# A helical minibinder against a Croceibacter sorting-domain protein

A phenylalanine on a β-strand, with hydrophobic neighbors and a rim of charged residues, marks this site on the secretion system C-terminal sorting domain-containing protein from Croceibacter. The binder is a 63-residue miniprotein that lays two helices across it. All structures here are computed, and every change in binding is a model's prediction rather than a measurement.

Target sequence, possibly one domain of the protein: MKKYLLILLVFAAFQISAQTTYTIQWNTSVGDNASLTVELGDTVEWDWNGGFHDVVSDAGSQQSFQSQQTSDSDFVFSVLFDELGTNDYRCTIHPSSMNGTITVVETLSTQDKFRLNLNSYPNPVQDELTITSLLKISKIEVFSMLGKKVLTTQAGSVNMTNIKMGGLQNGLYFVNVTSESGETSVLRVMKK

Starting binder: DEELEREFQRLFRAYEAFWERMEEAMRRDGSGRLDAEYDREDRLFQRRFQRLIRRMDEEERRQ

The phenylalanine is target F174, which forms a patch with F143, L172 and V186 beside the S144–G147 loop. Each mutant is built on and compared with the running best, initially the starting binder. Edits are always to the binder.

## The hydrophobic patch and its flanks

Predicted binding after F8W and F49W is weaker. On helix 1, F8 lies against target F143 and G147; W8 keeps both, adds L146 and hydrogen-bonds to the backbone of S144 and M145. On helix 2, F49 touches target F143, N176 and V186, whereas W49 touches F174 and V186. The binder shifts, perhaps to accommodate the larger rings, and its F12 loses target F143. Neither edit is kept.

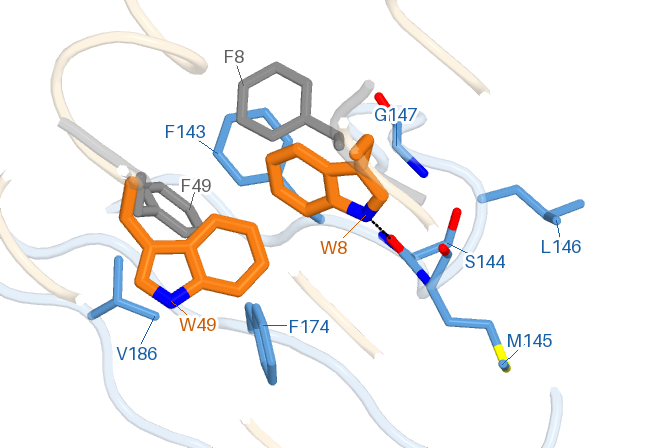
F8W and F49W near target F143, the S144–G147 loop, F174 and V186, with old side chains in gray, new ones in orange and target residues in blue. These views use one predicted model apiece and draw its polar contacts as dashes; the text goes by what most predictions agree on, which may be fewer bonds.

The next mutant carries R13E and E16A; modelled target binding is preserved. Position 13 only grazes target M145 with either side chain. A16 gives up the contact with target L172 and the salt bridge to R188, but binder E23 now pairs with R188, which may compensate. The running best is unchanged.

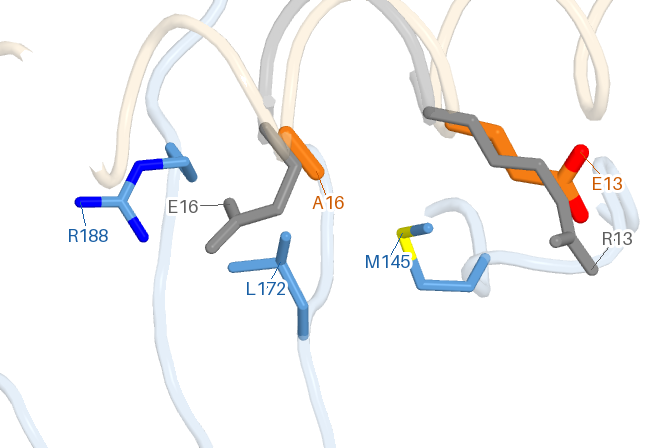
R13E and E16A with target M145, L172 and R188.

In this model, F8Y with Q50L appears to leave the binder much worse at binding the target. Y8 hydrogen-bonds to the backbone of target S144 but leaves F143, and the binder moves. L50 still touches target T184, yet cannot make the hydrogen bonds that Q50 forms with N176 and T184. Either change could be responsible, and both are dropped.

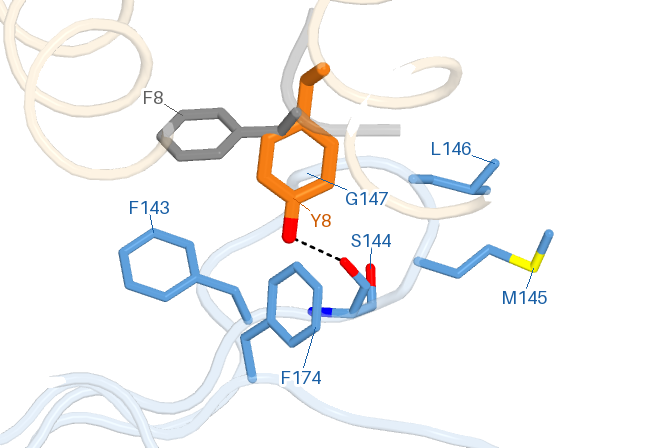
F8Y with target F143, the S144–G147 loop and F174.

The predicted outcome of F8Y with Q46Y is a large loss of binding. The mutant cannot be placed reliably, so its contacts are unknown. Q46 normally rests against target R115 and V186 and hydrogen-bonds to the V186 backbone, an arrangement a bulky ring may not reproduce. Both F8Y mutants fare badly, but neither isolates that edit, and the starting binder stands.

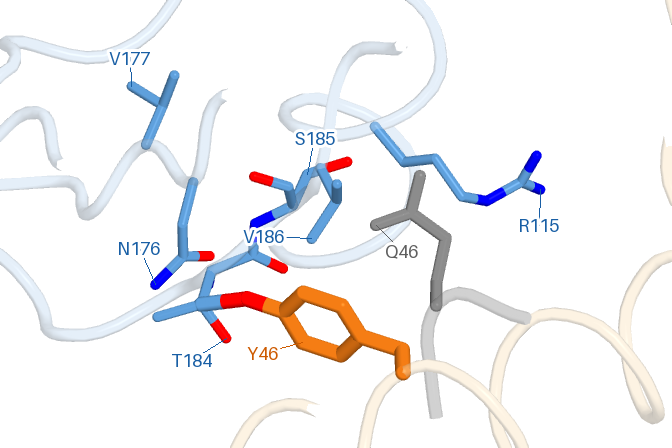
Q46Y with target R115, N176 and T184–V186.

Computed binding after F49Q and I53R is far weaker, again without a trustworthy binding arrangement. F49 and I53 both cover target F143, and F49 also reaches V186. Polar and charged replacements plausibly make poor partners for this nonpolar surface. The pair is discarded.

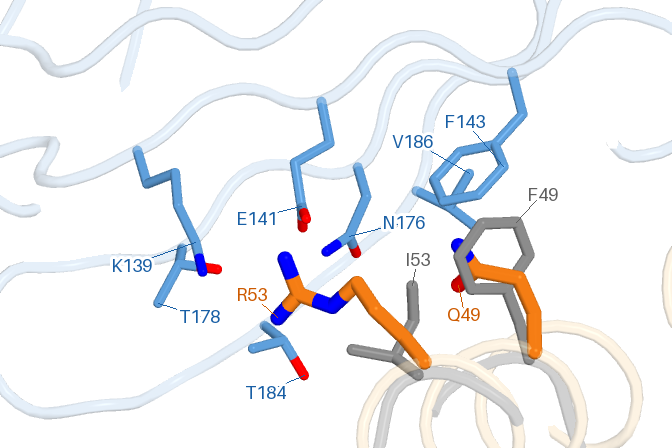
F49Q and I53R, laid onto the earlier design's pose, with target E141, F143, N176 and V186.

With F12D and E60D, predicted target binding is greatly diminished. F12 spans target F143, S144, M145, G147 and F174; D12 trades all of these for a salt bridge with R188 as the binder repositions. The shorter D60 loses the salt bridge between E60 and target K149. The new ion pair seems a poor exchange for these losses, and the mutant is set aside.

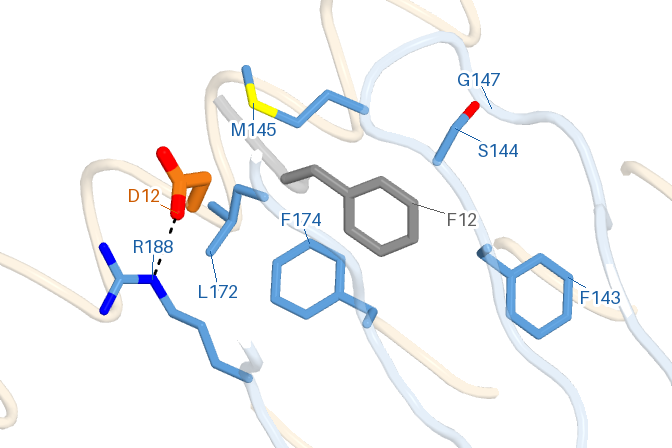
F12D with target F143, M145, L172, F174 and R188.

In this model, E5T with F49I appears to leave the binder better at binding the target. E5 lies along target G147 and K148, while T5 only brushes L146. I49 exchanges target F143 and N176 for F174 and retains V186. The binder resettles: its F8 reaches target F174, Q9 hydrogen-bonds to the L146 backbone, and F12 moves from F143 toward L172. W49 touched the same residues as I49, so a compact side chain may simply fit better, although E5T could share the credit. This mutant becomes the running best.

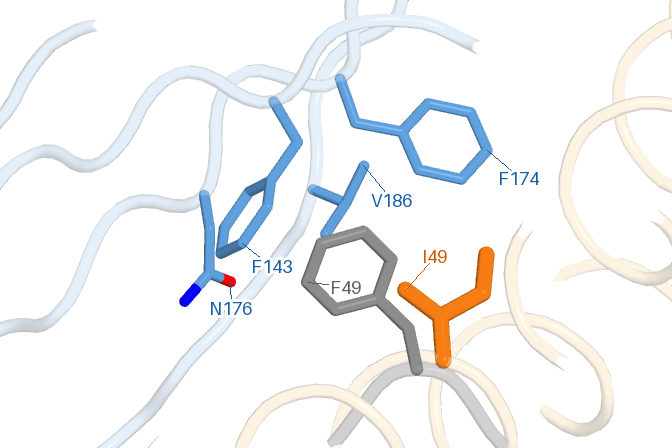
F49I with target F143, F174, N176 and V186.

The computed outcome of D42M with I49K is a severe loss of binding, and the model finds no dependable placement. M42 cannot keep the salt bridge from D42 to target R115, while K49 would bring a charge against F174 and V186. As with F49Q, the result is consistent with a nonpolar preference at position 49, though a second edit clouds both cases. Neither edit is retained.

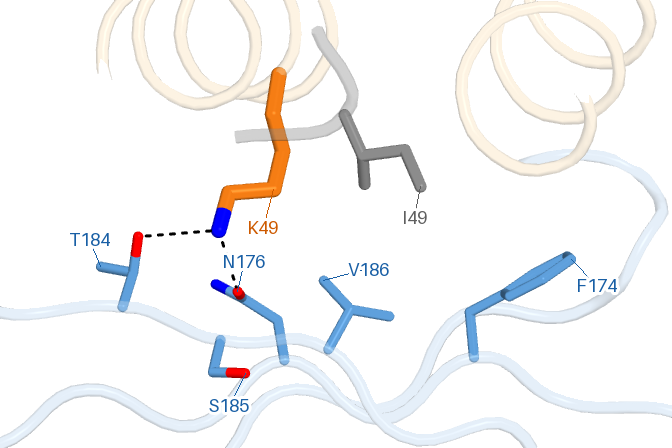
I49K with target F174, N176 and T184–V186.

## The charged rim and adjoining surface

Predicted binding after W19Y is about the same. Both rings lie against target R188, suggesting that either can provide the flat surface an arginine often favors. Elsewhere, binder F45 gains contact with target F174 and Q46 loses R115. The running best keeps W19.

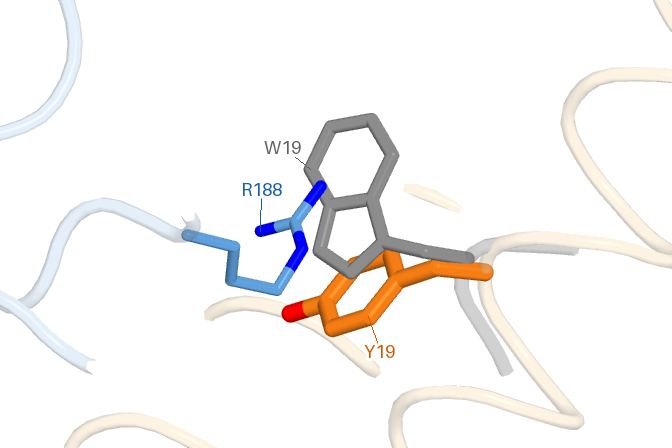
W19Y with target R188.

In the D57N mutant, modelled target binding is enhanced. In the running best, D57 forms a salt bridge with target K149 but also sits close to the like-charged E141. Neutral N57 hydrogen-bonds to both. An amide can donate and accept hydrogen bonds, so it probably relieves the repulsion while keeping the lysine engaged. This single edit is carried forward.

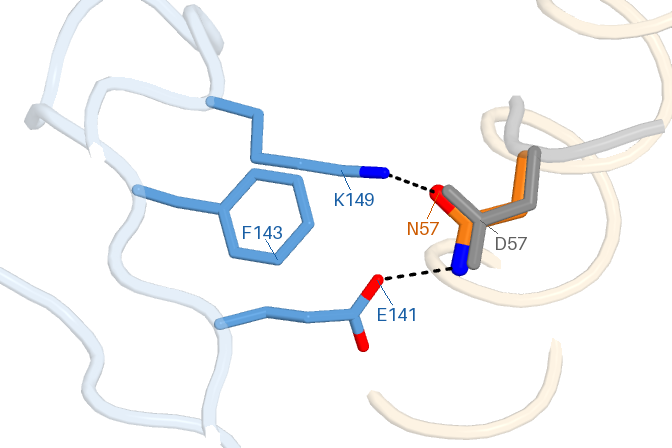
D57N with target E141, F143 and K149.

In this model, F12E appears to leave the binder worse at binding the target. F12 now contacts target M145, L172, Y173 and F174, and E12 retains all but Y173. The binder shifts, however, separating its Q9 from target L146 and its Y15 from F174, although W19 and F45 reach that ring instead. As with F12D, a carboxylate seems ill-suited to this hydrophobic surface. F12 stays.

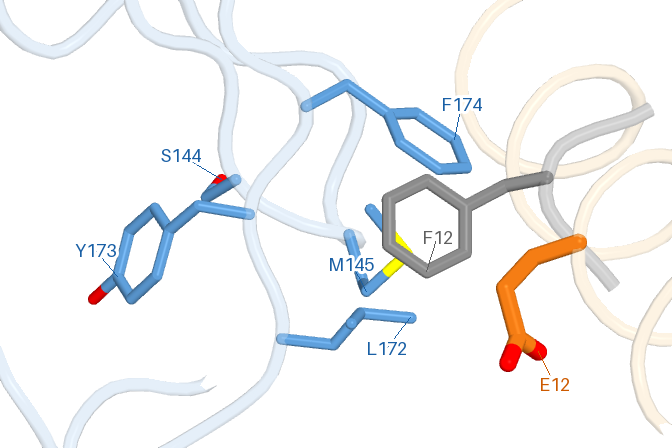
F12E with target M145, L172, Y173 and F174.

The expected outcome of R33F with R43K is no real change in binding. Position 33, in the binder's loop, touches target T86 with either side chain. K43 gains a salt bridge to target D112 but, like R43, sits against the positively charged R115. The added pairing brings no evident benefit, and the edits are not adopted.

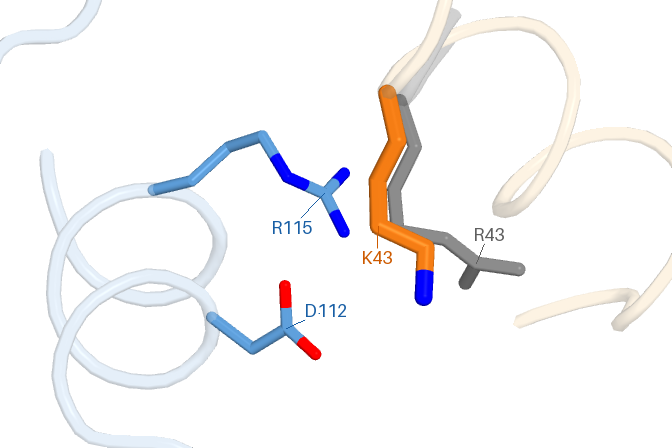
R43K with target D112 and R115.

Predicted binding after E16S and L52V is stronger. S16 gives up the glutamate's contact with target L172 and its salt bridge to R188, and only skims L172, F174 and R188. Position 52 has no consistent target contact before or after. The contacts do not explain the gain, and the earlier small substitution, E16A, was neutral alongside R13E. Both edits join the running best.

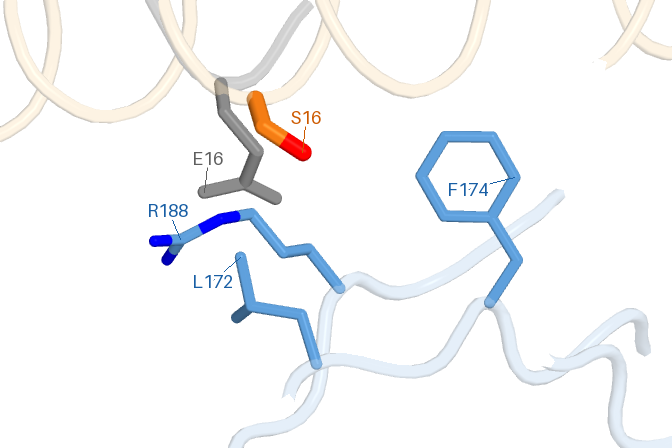
E16S with target L172, F174 and R188.

## Helix 1 beside F174 and R188

With Y15K and E60T, computed target binding is sharply diminished. K15 still touches target F174, but offers a flexible, charged chain in place of an aromatic ring. T60 loses the salt bridge to target K149. Both mutants that remove this bridge do badly, though each also replaces an aromatic residue at F174, so the causes cannot be separated. The running best is unchanged.

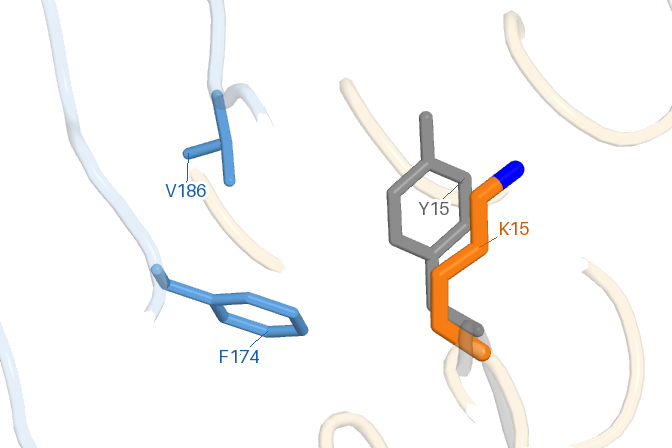
Y15K with target F174 and V186.

In this model, F18W with W19Y appears to leave the binder no better or worse at binding the target. Position 18 stays clear of the target, and Y19 takes over the contact with target R188. Binder Y15 also reaches R188, while I49 loses V186. Neither edit is taken up.

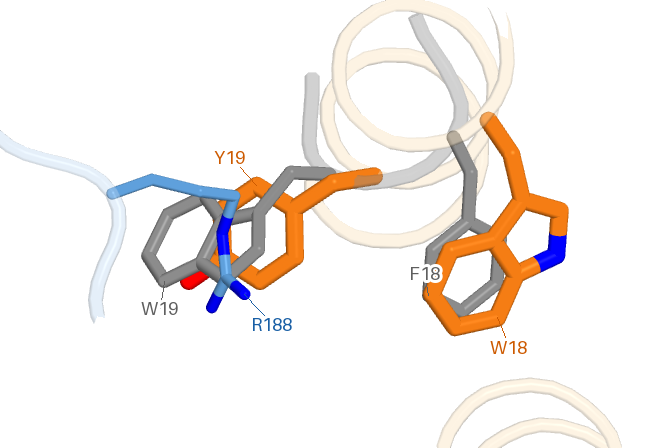
F18W and W19Y with target R188.

The predicted outcome of A14G with W19Y is essentially unchanged binding. Position 14 makes no lasting target contact, Y19 again lies against target R188, and binder F12 adds a contact with S144. Glycine tends to destabilize helices, but no cost shows at this interface. These edits are also left out.

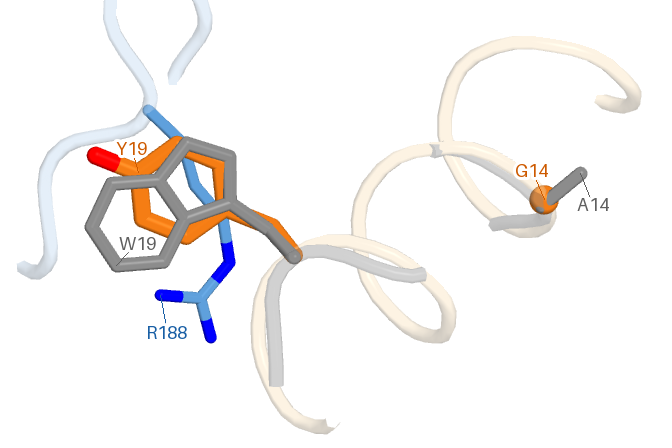
A14G and W19Y with target R188.

## The whole interface

The best design overall carries E5T, E16S, F49I, L52V and D57N. It is predicted to bind far better than the starting binder, and its interface is modelled with confidence.

Final binder: DEELTREFQRLFRAYSAFWERMEEAMRRDGSGRLDAEYDREDRLFQRRIQRVIRRMNEEERRQ

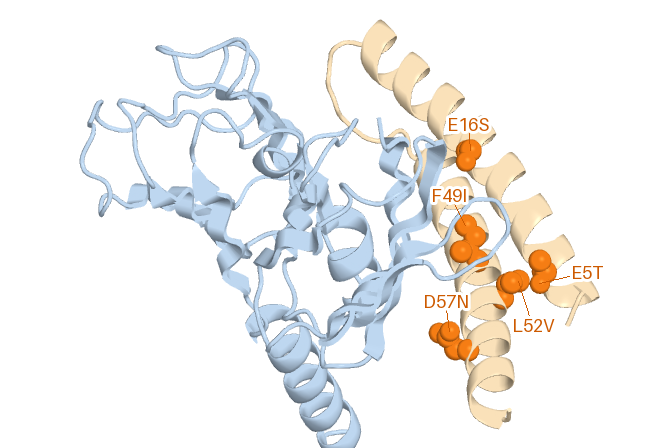
The final complex, with the target in pale blue, the binder in pale orange and side chains that differ from the start as orange spheres.

The predictions favor nonpolar cover for target F174 and its neighbors: aromatic rings at binder positions 8, 12 and 15, a compact isoleucine at 49, and I53 and M56 over target F143. Around this core, they favor keeping Q46 and Q50 hydrogen-bonded to target N176 and the T184–V186 strand, and Q9 to the L146 backbone.

At the rim, the clearest preference is a neutral amide at binder position 57, between target E141 and K149. The favored design also pairs E60 with target K149, D39 and D42 with R115, and E20 with R188. Position 19 accepts tryptophan or tyrosine, and position 16 can do without its acid.

The predictions argue most directly against an acid at position 12. On the less certain evidence of paired edits, they also disfavor larger rings at 8 and 49, polar or charged residues at 15, 49 and 53, nonamide replacements for Q46 and Q50, and losing the salt bridges at 42 and 60.